Researcher: The target is the UPF0473 protein SP70585_0254 from Streptococcus pneumoniae, with this sequence: MSHDHNHDHEERELITLVDEQGNETLFEILLTIDGKEEFGKNYVLLVPVNAEEDEDGQVEIQAYSFIENEDGTEGELQPIPEDSEDEWNMIEEVFNSFMEE

The starting binder is an antibody Fv, numbered sequentially along each chain: VH: QVQLQQSGPRLVRPSQTLSLTCAISGDSVTNSGVSWSWIRQSPSRGLEWLGRTLYIVAWINDYAVSVKSRITVNPDTSRNQFTLQLNSVTPEDTALYYCARLPRRSHRDLGNVFDYWGQGTLVTVSS VL: QSALTQPASVSGSPGQSITISCTGTSSNDLSKSYVNWYQQHPDKAPKVLLYEDSKRPSGVSSRFSGSKSGNTASLTISGLQAEDQADYHCSSLGRNRKWVFGGGTKLTVL

This is the structural model for those sequences.
């Protein structure tokens, strides 16, 4: 992801997530999805900062939901239930279409 | 065929919110084959992409990092338009603002190029 | 600083050929993305001149051509005419998938 040190500022939108064991992982925000009308919440797609593309050019991403606070700021990120097929299908379609750009 | 018509105030005071509207004719804001962007131009920075909204089974917001904390781009399907809100403006936000259409790259059309632009709105941020 | 580097100005005489460069950065490596070019006359919005490095939309003269070598894209205008006097902008999708533009080049036809 990062290039050679010598000349460019790469502006990155970064977030740190902490797992249940206390391990911290740094992510870059890839995009956000406005799901308020269909699902009552928003979504963010994340890529680990240290993620490297595999030989097929693929990078594993993570998705979380959130609800905007009353002041318009982003609320806490919440996991998306693994069995929420409608949400995951939507996220996959968005991600695949977006990456084809 | 496609036309983008901009409207909104041209003078905004520092710390307030800059709001602009882009009305679409000849296309739909829900057209999943394109996305809808705001781009500004100033002598010191040239053209600067600010962000976009697009519909792919859901609405997606995609903003430049430099303005992400202050920007909102909202579609309005009932009026076939989209808006820019830029909060907490400073004189450095003084610029000529454009709305623009971006067809998605996966088409045989002119993909990933801003093919239709609004007429431009010069917004001055000054006390 | 703009994300892509263009010369601030270029000049030429009618009938000459001129070239405008656009050089990327590590976060905006042009060898890994397509470059688009826009022409902008005074008091007008930009319009598409070239896309996907070198393709011309319908209605754009074949006097305009594009090329790319490594991290540098080039717009060449042959048979320079007075109406070519305008600003020219390059643009690309950066590594973070955000659109970026060059600083723009003012072409003066003398």
């Amino acid at each position: 992801m990062s290039h050679d040190h010598n000349h460019d500022h790469e502006e990155r939108e970064l977030i740190t997530l902490v797992d249940e064991q206390g391990n911290e992982t740094l992510f870059e925000i890839l995009l956000t999805i406005d799901g308020k009308e269909e699902f009552g919440k928003n979504y963010v797609l994340l890529v680990p900062v240290n993620a490297e593309e595999d030989e097929d050019g693929q990078v594993e991403i993570q998705a979380y939901s959130f609800i905007e606070n009353e002041d318009g700021t982003e609320g806490e990120l919440q996991p998306i239930p693994e069995d929420s097929e409608d949400e995951w299908n939507m996220i996959e379609e968005v991600f695949n279409s977006f990456m084809e750009e | 065929q496609v036309q983008l018509q901009q409207s909104g105030p041209r003078l905004v005071r520092p710390s307030q919110t800059l709001s602009l509207t882009c009305a679409i004719s000849g296309d739909s804001v829900t057209n999943s084959g394109v996305s809808w962007s705001w781009i500004r131009q100033s002598p010191s920075r040239g053209l600067e992409w600010l962000g976009r909204t697009l519909y792919i089974v859901a609405w997606i917001n995609d903003y430049a990092v430099s303005v992400k904390s202050r920007i909102t781009v909202n579609p309005d399907t009932s009026r076939n338009q989209f808006t820019l809100q830029l909060n907490s403006v400073t004189p450095e936000d003084t610029a000529l603002y454009y709305c623009a259409r971006l067809p998605r790259r996966s088409h045989r059309d002119l993909g990933n190029v801003f093919d239709y632009w609004g007429q431009g709105t010069l917004v001055t941020v000054s006390s | 600083q703009s994300a892509l580097t263009q010369p601030a100005s270029v000049s030429g005489s009618p009938g000459q050929s001129i070239t405008i460069s656009c050089t990327g950065t590590s976060s905006n490596d042009l060898s890994k993305s397509y470059v688009n070019w826009y022409q902008q006359h005074p008091d007008k919005a930009p319009k598409v001149l070239l896309y996907e490095d070198s393709k011309r939309p319908s209605g754009v003269s074949s006097r305009f051509s594009g090329s790319k070598s490594g991290n540098t894209a080039s717009l060449t205008i042959s048979g320079l005419q007075a109406e070519d006097q305008a600003d020219y902008h390059c643009s690309s999708l950066g590594r973070n998938r955000k659109w970026v533009f060059g600083g723009g080049t003012k072409l003066t036809v003398l």

Modeller: The complexes are computed models, and every binding outcome is a prediction drawn from them rather than a measurement.

Researcher: With H: and L: marking the binder's heavy and light chains, and target residues unprefixed, does L:R97F in CDR-L3 reduce binding?

Modeller: No, predicted binding holds. Arginine lies against F98 and M99 and hydrogen-bonds to the backbone of F98 and E101. Phenylalanine keeps the packing and trades those bonds for contact with L30, while the pose shifts and H:R52 loses its salt bridge to E101. Gains and losses may cancel. The starting design remains the running best.

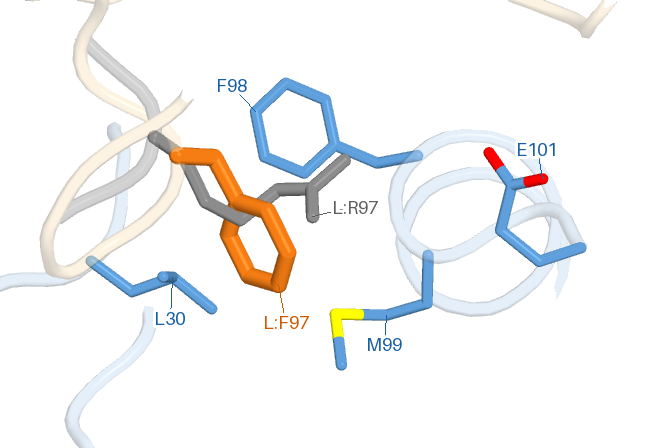
L:R97F, with the old side chain in gray, the new one in orange, and target residues L30, F98, M99 and E101 in blue. Here and below, any dashes link polar atoms that lie close in one sampled model; some don't hold up in repeat predictions, and the text doesn't count them.

Researcher: True or false: the H:A58I mutant, in CDR-H2, binds about as well as the running best.

Modeller: False; it is predicted to bind better. Alanine reaches only M90. Isoleucine also meets I33, D34, G35, E38 and F39, where a target strand and helices come together. The larger hydrophobic side chain probably fills space that alanine leaves empty. H:A58I is carried forward.

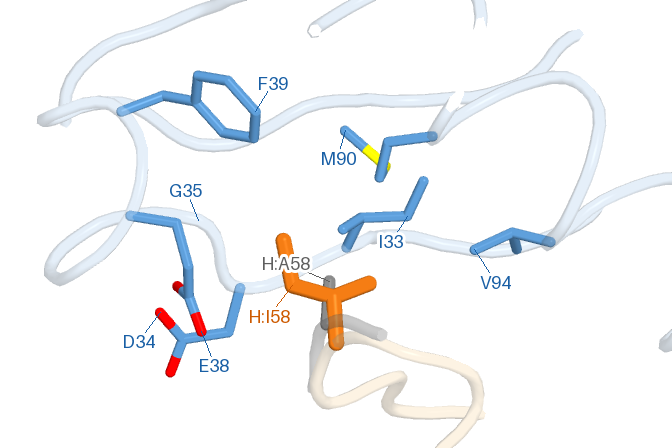
H:A58I among target residues I33, D34, G35, E38, F39 and M90.

Researcher: Does H:I56N, in the same loop, enhance binding?

Modeller: No, it greatly reduces predicted binding. Isoleucine rests on V94, S97 and F98, along one face of a target helix. With asparagine, the binder cannot be placed reliably, so its new contacts are unknown. A polar amide is plausibly a poor cover for this largely hydrophobic surface. H:I56 stays.

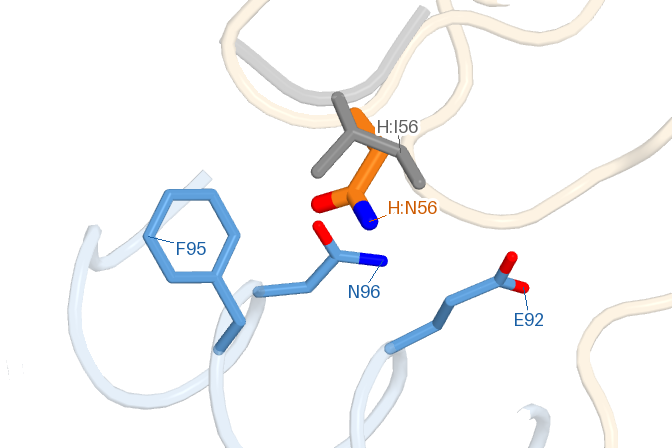
H:I56N, with the old binder laid onto the new pose, beside target residues E92, F95 and N96.

Researcher: Does L:N96R in CDR-L3 reduce binding?

Modeller: No, binding is expected to hold. Asparagine hydrogen-bonds to the E11 backbone. Arginine instead contacts E28, L30 and V47 and forms a salt bridge with E28. However, it sits near the positive R12, and H:K68 loses its salt bridge to E13, which may offset the gains. The mutation is not kept.

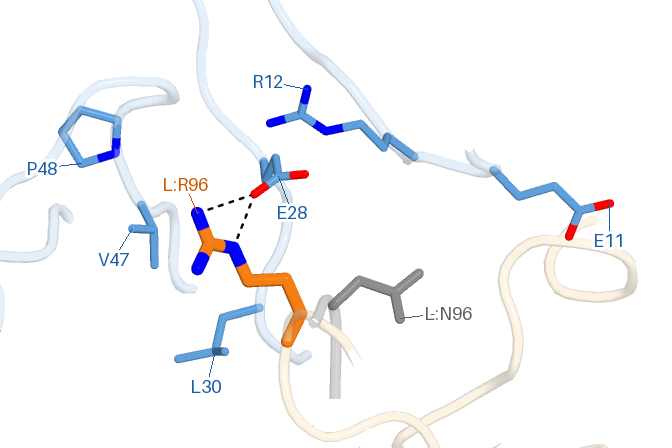
L:N96R with target residues E11, R12, E28, L30 and V47.

Researcher: Suppose I claim that H:I58Q and the running best bind about equally. True or false?

Modeller: False; the mutant is predicted to bind far worse. Isoleucine nestles among I33, F39, M90 and their neighbours, whereas the glutamine mutant has no dependable binding geometry. Putting a polar group there may be costly in this design, but there are no trustworthy new contacts to test that idea. The running best keeps isoleucine.

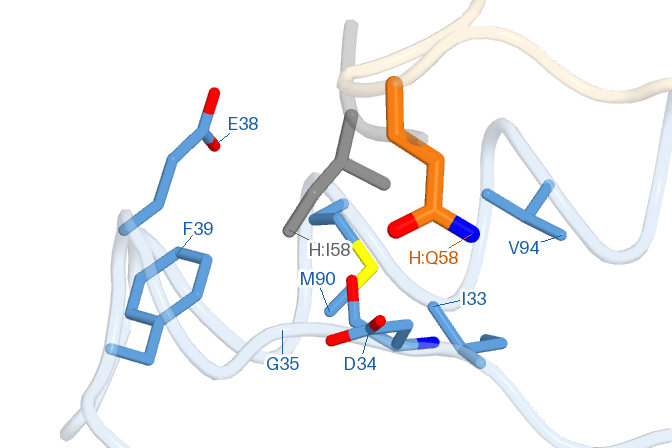
H:I58Q with target residues I33, E38, F39 and M90.

Researcher: Does H:I58L enhance binding?

Modeller: Yes, it enhances predicted binding. Leucine keeps I33, E38, F39 and M90 but gives up D34 and G35. Elsewhere in the loop, H:R52 now meets F98, H:V57 meets V94 and H:I60 meets I33. Moving the side chain's branch point may let the whole loop settle better, even though this residue touches less of the target. This mutant becomes the running best.

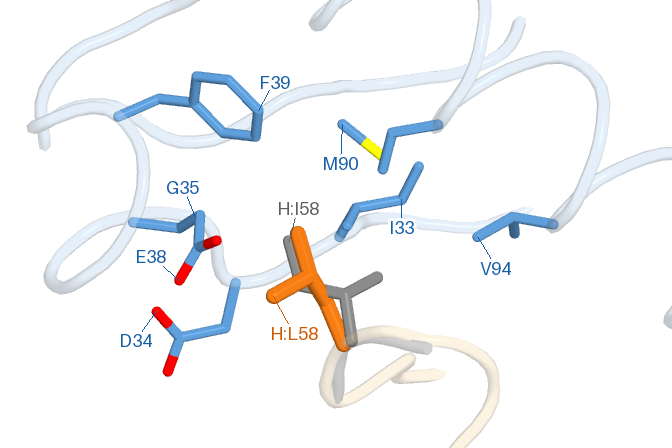
H:I58L among target residues I33, D34, G35, E38, F39 and M90.

Researcher: Does L:L93R in CDR-L3 reduce binding?

Modeller: No, modelled binding holds. Leucine has no consistent contact with the target, while arginine forms a salt bridge with the terminal residue, E101. L:S27 gains contacts with D8 and E10, but H:R52 and H:I56 both come away from F98. The exchange brings no clear benefit, and the running best is unchanged.

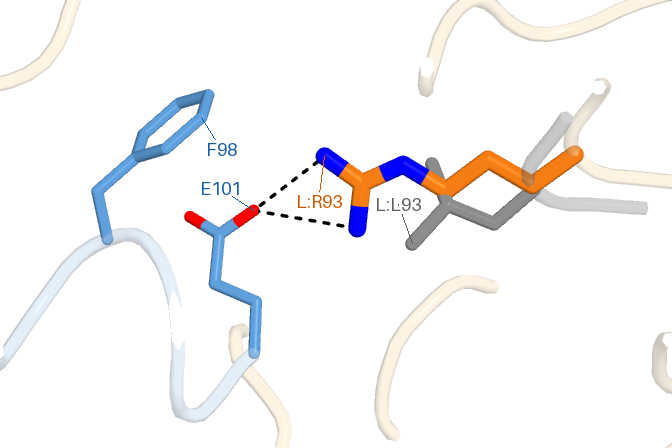
L:L93R beside target residues F98 and E101.

Researcher: True or false: L:R97Y and the running best bind about equally.

Modeller: True, according to the predictions. Arginine contacts F98, M99 and E101 and hydrogen-bonds to the M99 backbone. Tyrosine keeps M99 and turns to the hydrophobic L30 and V47, while H:S106 gains hydrogen bonds to E101. As with phenylalanine, an aromatic ring seems to offer different contacts of similar worth. L:R97 stays.

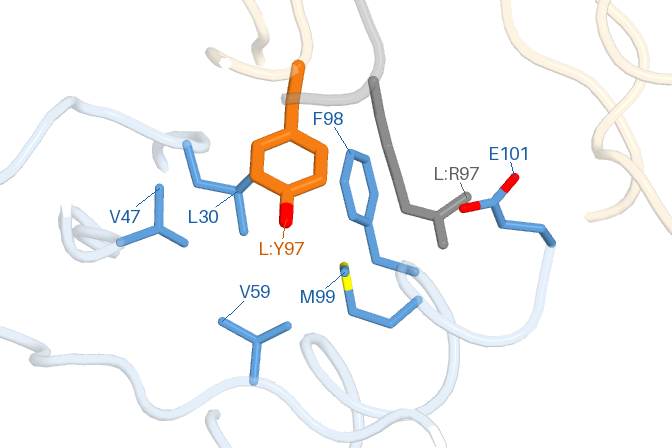
L:R97Y with target residues L30, V47, F98, M99 and E101.

Researcher: Does H:W59L in CDR-H2 enhance binding?

Modeller: No, predicted binding falls sharply. Both residues make the same backbone-to-backbone hydrogen bond with D34 in a target strand, so their direct contacts do not explain the drop. Among the changes elsewhere, H:R52 leaves F98 and H:R104 loses its bond to the S97 backbone. The ring may support the binder's own shape, though that is an inference. Tryptophan is retained.

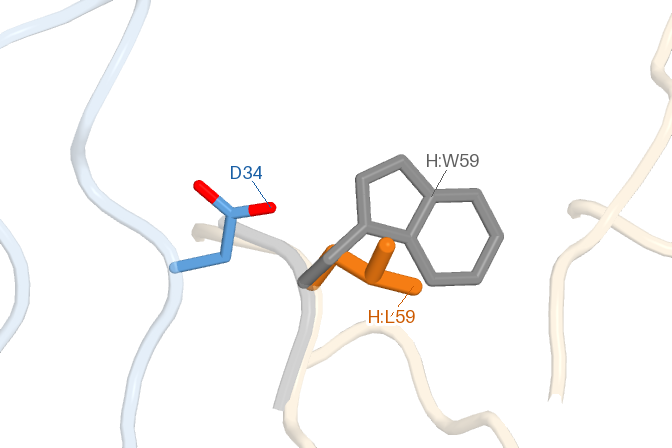
H:W59L beside target residue D34.

Researcher: Does L:N96L reduce binding?

Modeller: No, it increases predicted binding. In the running best, asparagine touches E28 and hydrogen-bonds to it. Leucine gives up the bond, stays against E28 and adds V47. Nonpolar contact with these strand residues appears to be worth more than the lost bond, even with L:K98 losing its own bond to the L30 backbone. L:N96L is carried forward.

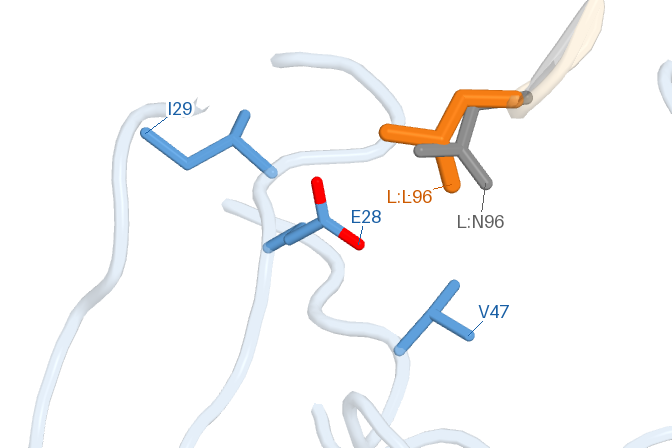
L:N96L with target residues E28, I29 and V47.

Researcher: On this background, the L:L93R mutant binds about as well as the running best. True or false?

Modeller: False; it is predicted to bind slightly better. Arginine again replaces a leucine with no steady target partner, and now lies against E101 as well as forming the salt bridge. L:R97 gains a salt bridge to E53 and L:K98 regains its bond to L30, although H:R105 comes off E101. The small benefit seems to depend on the surrounding loop. This is the new running best.

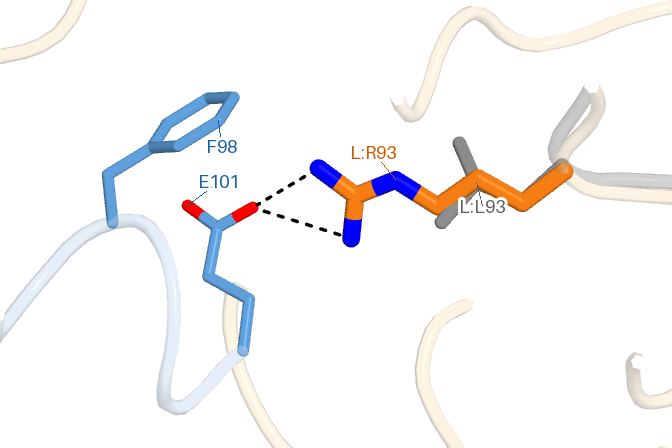
L:L93R with target residues F98 and E101.

Researcher: Does L:S27R in CDR-L1 enhance binding?

Modeller: No, computed binding is essentially unaltered. Serine sits against E10, in a target loop, and hydrogen-bonds to it. Arginine only grazes E10, and L:R95 loses its salt bridge there, while H:V65 and H:S66 gain contact with E11. Placing a positive charge near an acidic stretch does not guarantee an ion pair. Serine stays.

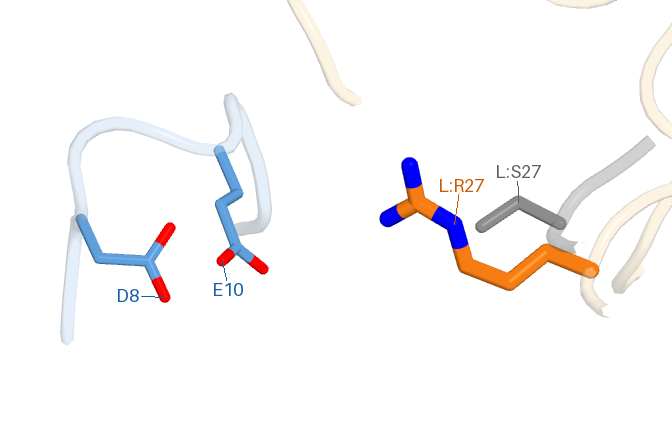
L:S27R near target residues D8 and E10.

Researcher: Does H:L58Q reduce binding?

Modeller: No, predicted binding holds. Leucine contacts I33, E38, F39 and M90. Glutamine keeps I33 and M90, loses F39 and hydrogen-bonds to E38. The same residue fares far worse in the earlier design, so this site cannot simply forbid polarity. Perhaps the light-chain mutations now steady the complex enough to accommodate it. The running best keeps leucine.

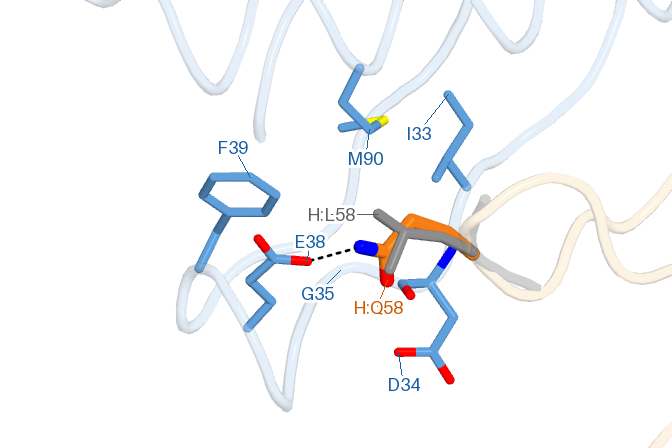
H:L58Q among target residues I33, E38, F39 and M90.

Researcher: True or false: L:L96M and the running best bind about equally.

Modeller: True, their predicted binding is similar. Methionine preserves leucine's contacts with E28 and V47 and extends to L30. Elsewhere, H:R105 gains a hydrogen bond to S97 and L:R97 loses its salt bridge to E53. Either hydrophobic side chain seems to suit this patch, and leucine stays.

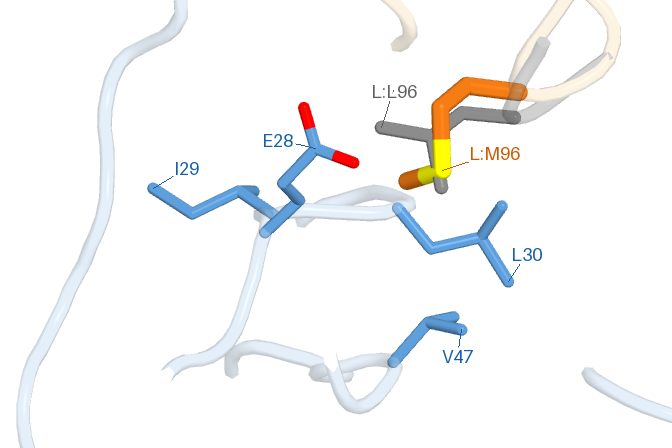
L:L96M with target residues E28, L30 and V47.

Researcher: Does L:L96R enhance binding?

Modeller: No, it reduces predicted binding. Arginine still touches E28 and V47, adding a salt bridge to E28 and hydrogen bonds to the backbone of P48, V49 and A51. However, L:R95 loses its salt bridge to E10 and L:R97 leaves F98. Those losses, and the cost of stripping water from a charge, may outweigh the new bonds. This fits arginine only matching asparagine earlier. The mutation is dropped.

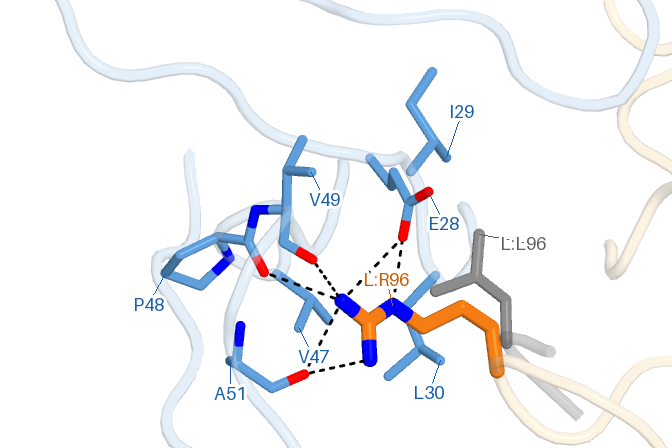
L:L96R with target residues E28, V47, P48, V49 and A51.

Researcher: Does H:W59H reduce binding?

Modeller: No, binding is expected to hold. Histidine keeps the backbone bond to D34. H:V57 and H:R105 gain contacts, while L:R95 and L:R97 lose salt bridges. Since leucine also keeps the D34 bond yet does far worse, a flat aromatic ring may be what matters here. The running best retains tryptophan.

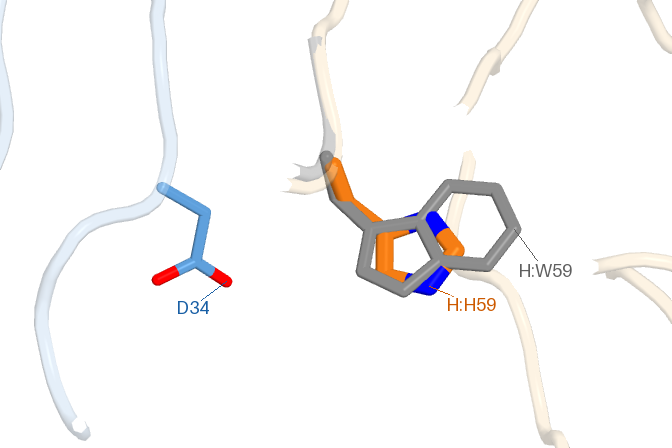
H:W59H beside target residue D34.

Researcher: Which design is best overall?

Modeller: The one with H:A58L, reached by way of isoleucine, plus L:N96L and L:L93R. It is predicted to bind far better than the start, and its interface is modelled with confidence. Its sequence is: VH: QVQLQQSGPRLVRPSQTLSLTCAISGDSVTNSGVSWSWIRQSPSRGLEWLGRTLYIVLWINDYAVSVKSRITVNPDTSRNQFTLQLNSVTPEDTALYYCARLPRRSHRDLGNVFDYWGQGTLVTVSS VL: QSALTQPASVSGSPGQSITISCTGTSSNDLSKSYVNWYQQHPDKAPKVLLYEDSKRPSGVSSRFSGSKSGNTASLTISGLQAEDQADYHCSSRGRLRKWVFGGGTKLTVL

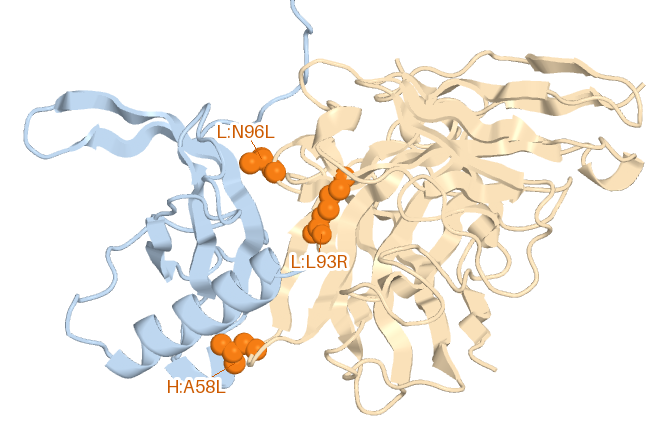
The whole final complex, with the target in pale blue, the binder in pale orange and the side chains that differ from the start as orange spheres.

Researcher: What does this target want from a binder?

Modeller: The predictions favor a hydrophobic CDR-H2. H:I56, H:V57 and H:I60 cover the helix around V94, while H:W59 and H:N61 pair their backbones with the strand at D34 and T32. At H:58, against I33, F39 and M90, leucine beats isoleucine, which beats alanine. Glutamine matches leucine in the later design but does very poorly in the earlier one. H:59 appears to need a ring, with tryptophan or histidine serving.

In CDR-L3, they favor leucine or methionine at L:96, against E28 and V47, while L:97 accepts arginine, phenylalanine or tyrosine. Positive residues meet the target's acidic end: H:R52, H:R104 and L:R93 pair with E101, and H:R105 with E100.

They argue against asparagine at H:56, leucine at H:59 and trading the leucine at L:96 for arginine. Although this target is acidic, added arginines give at best a slight gain in predicted binding, and the clearer gains come from hydrophobic side chains that fit its surface.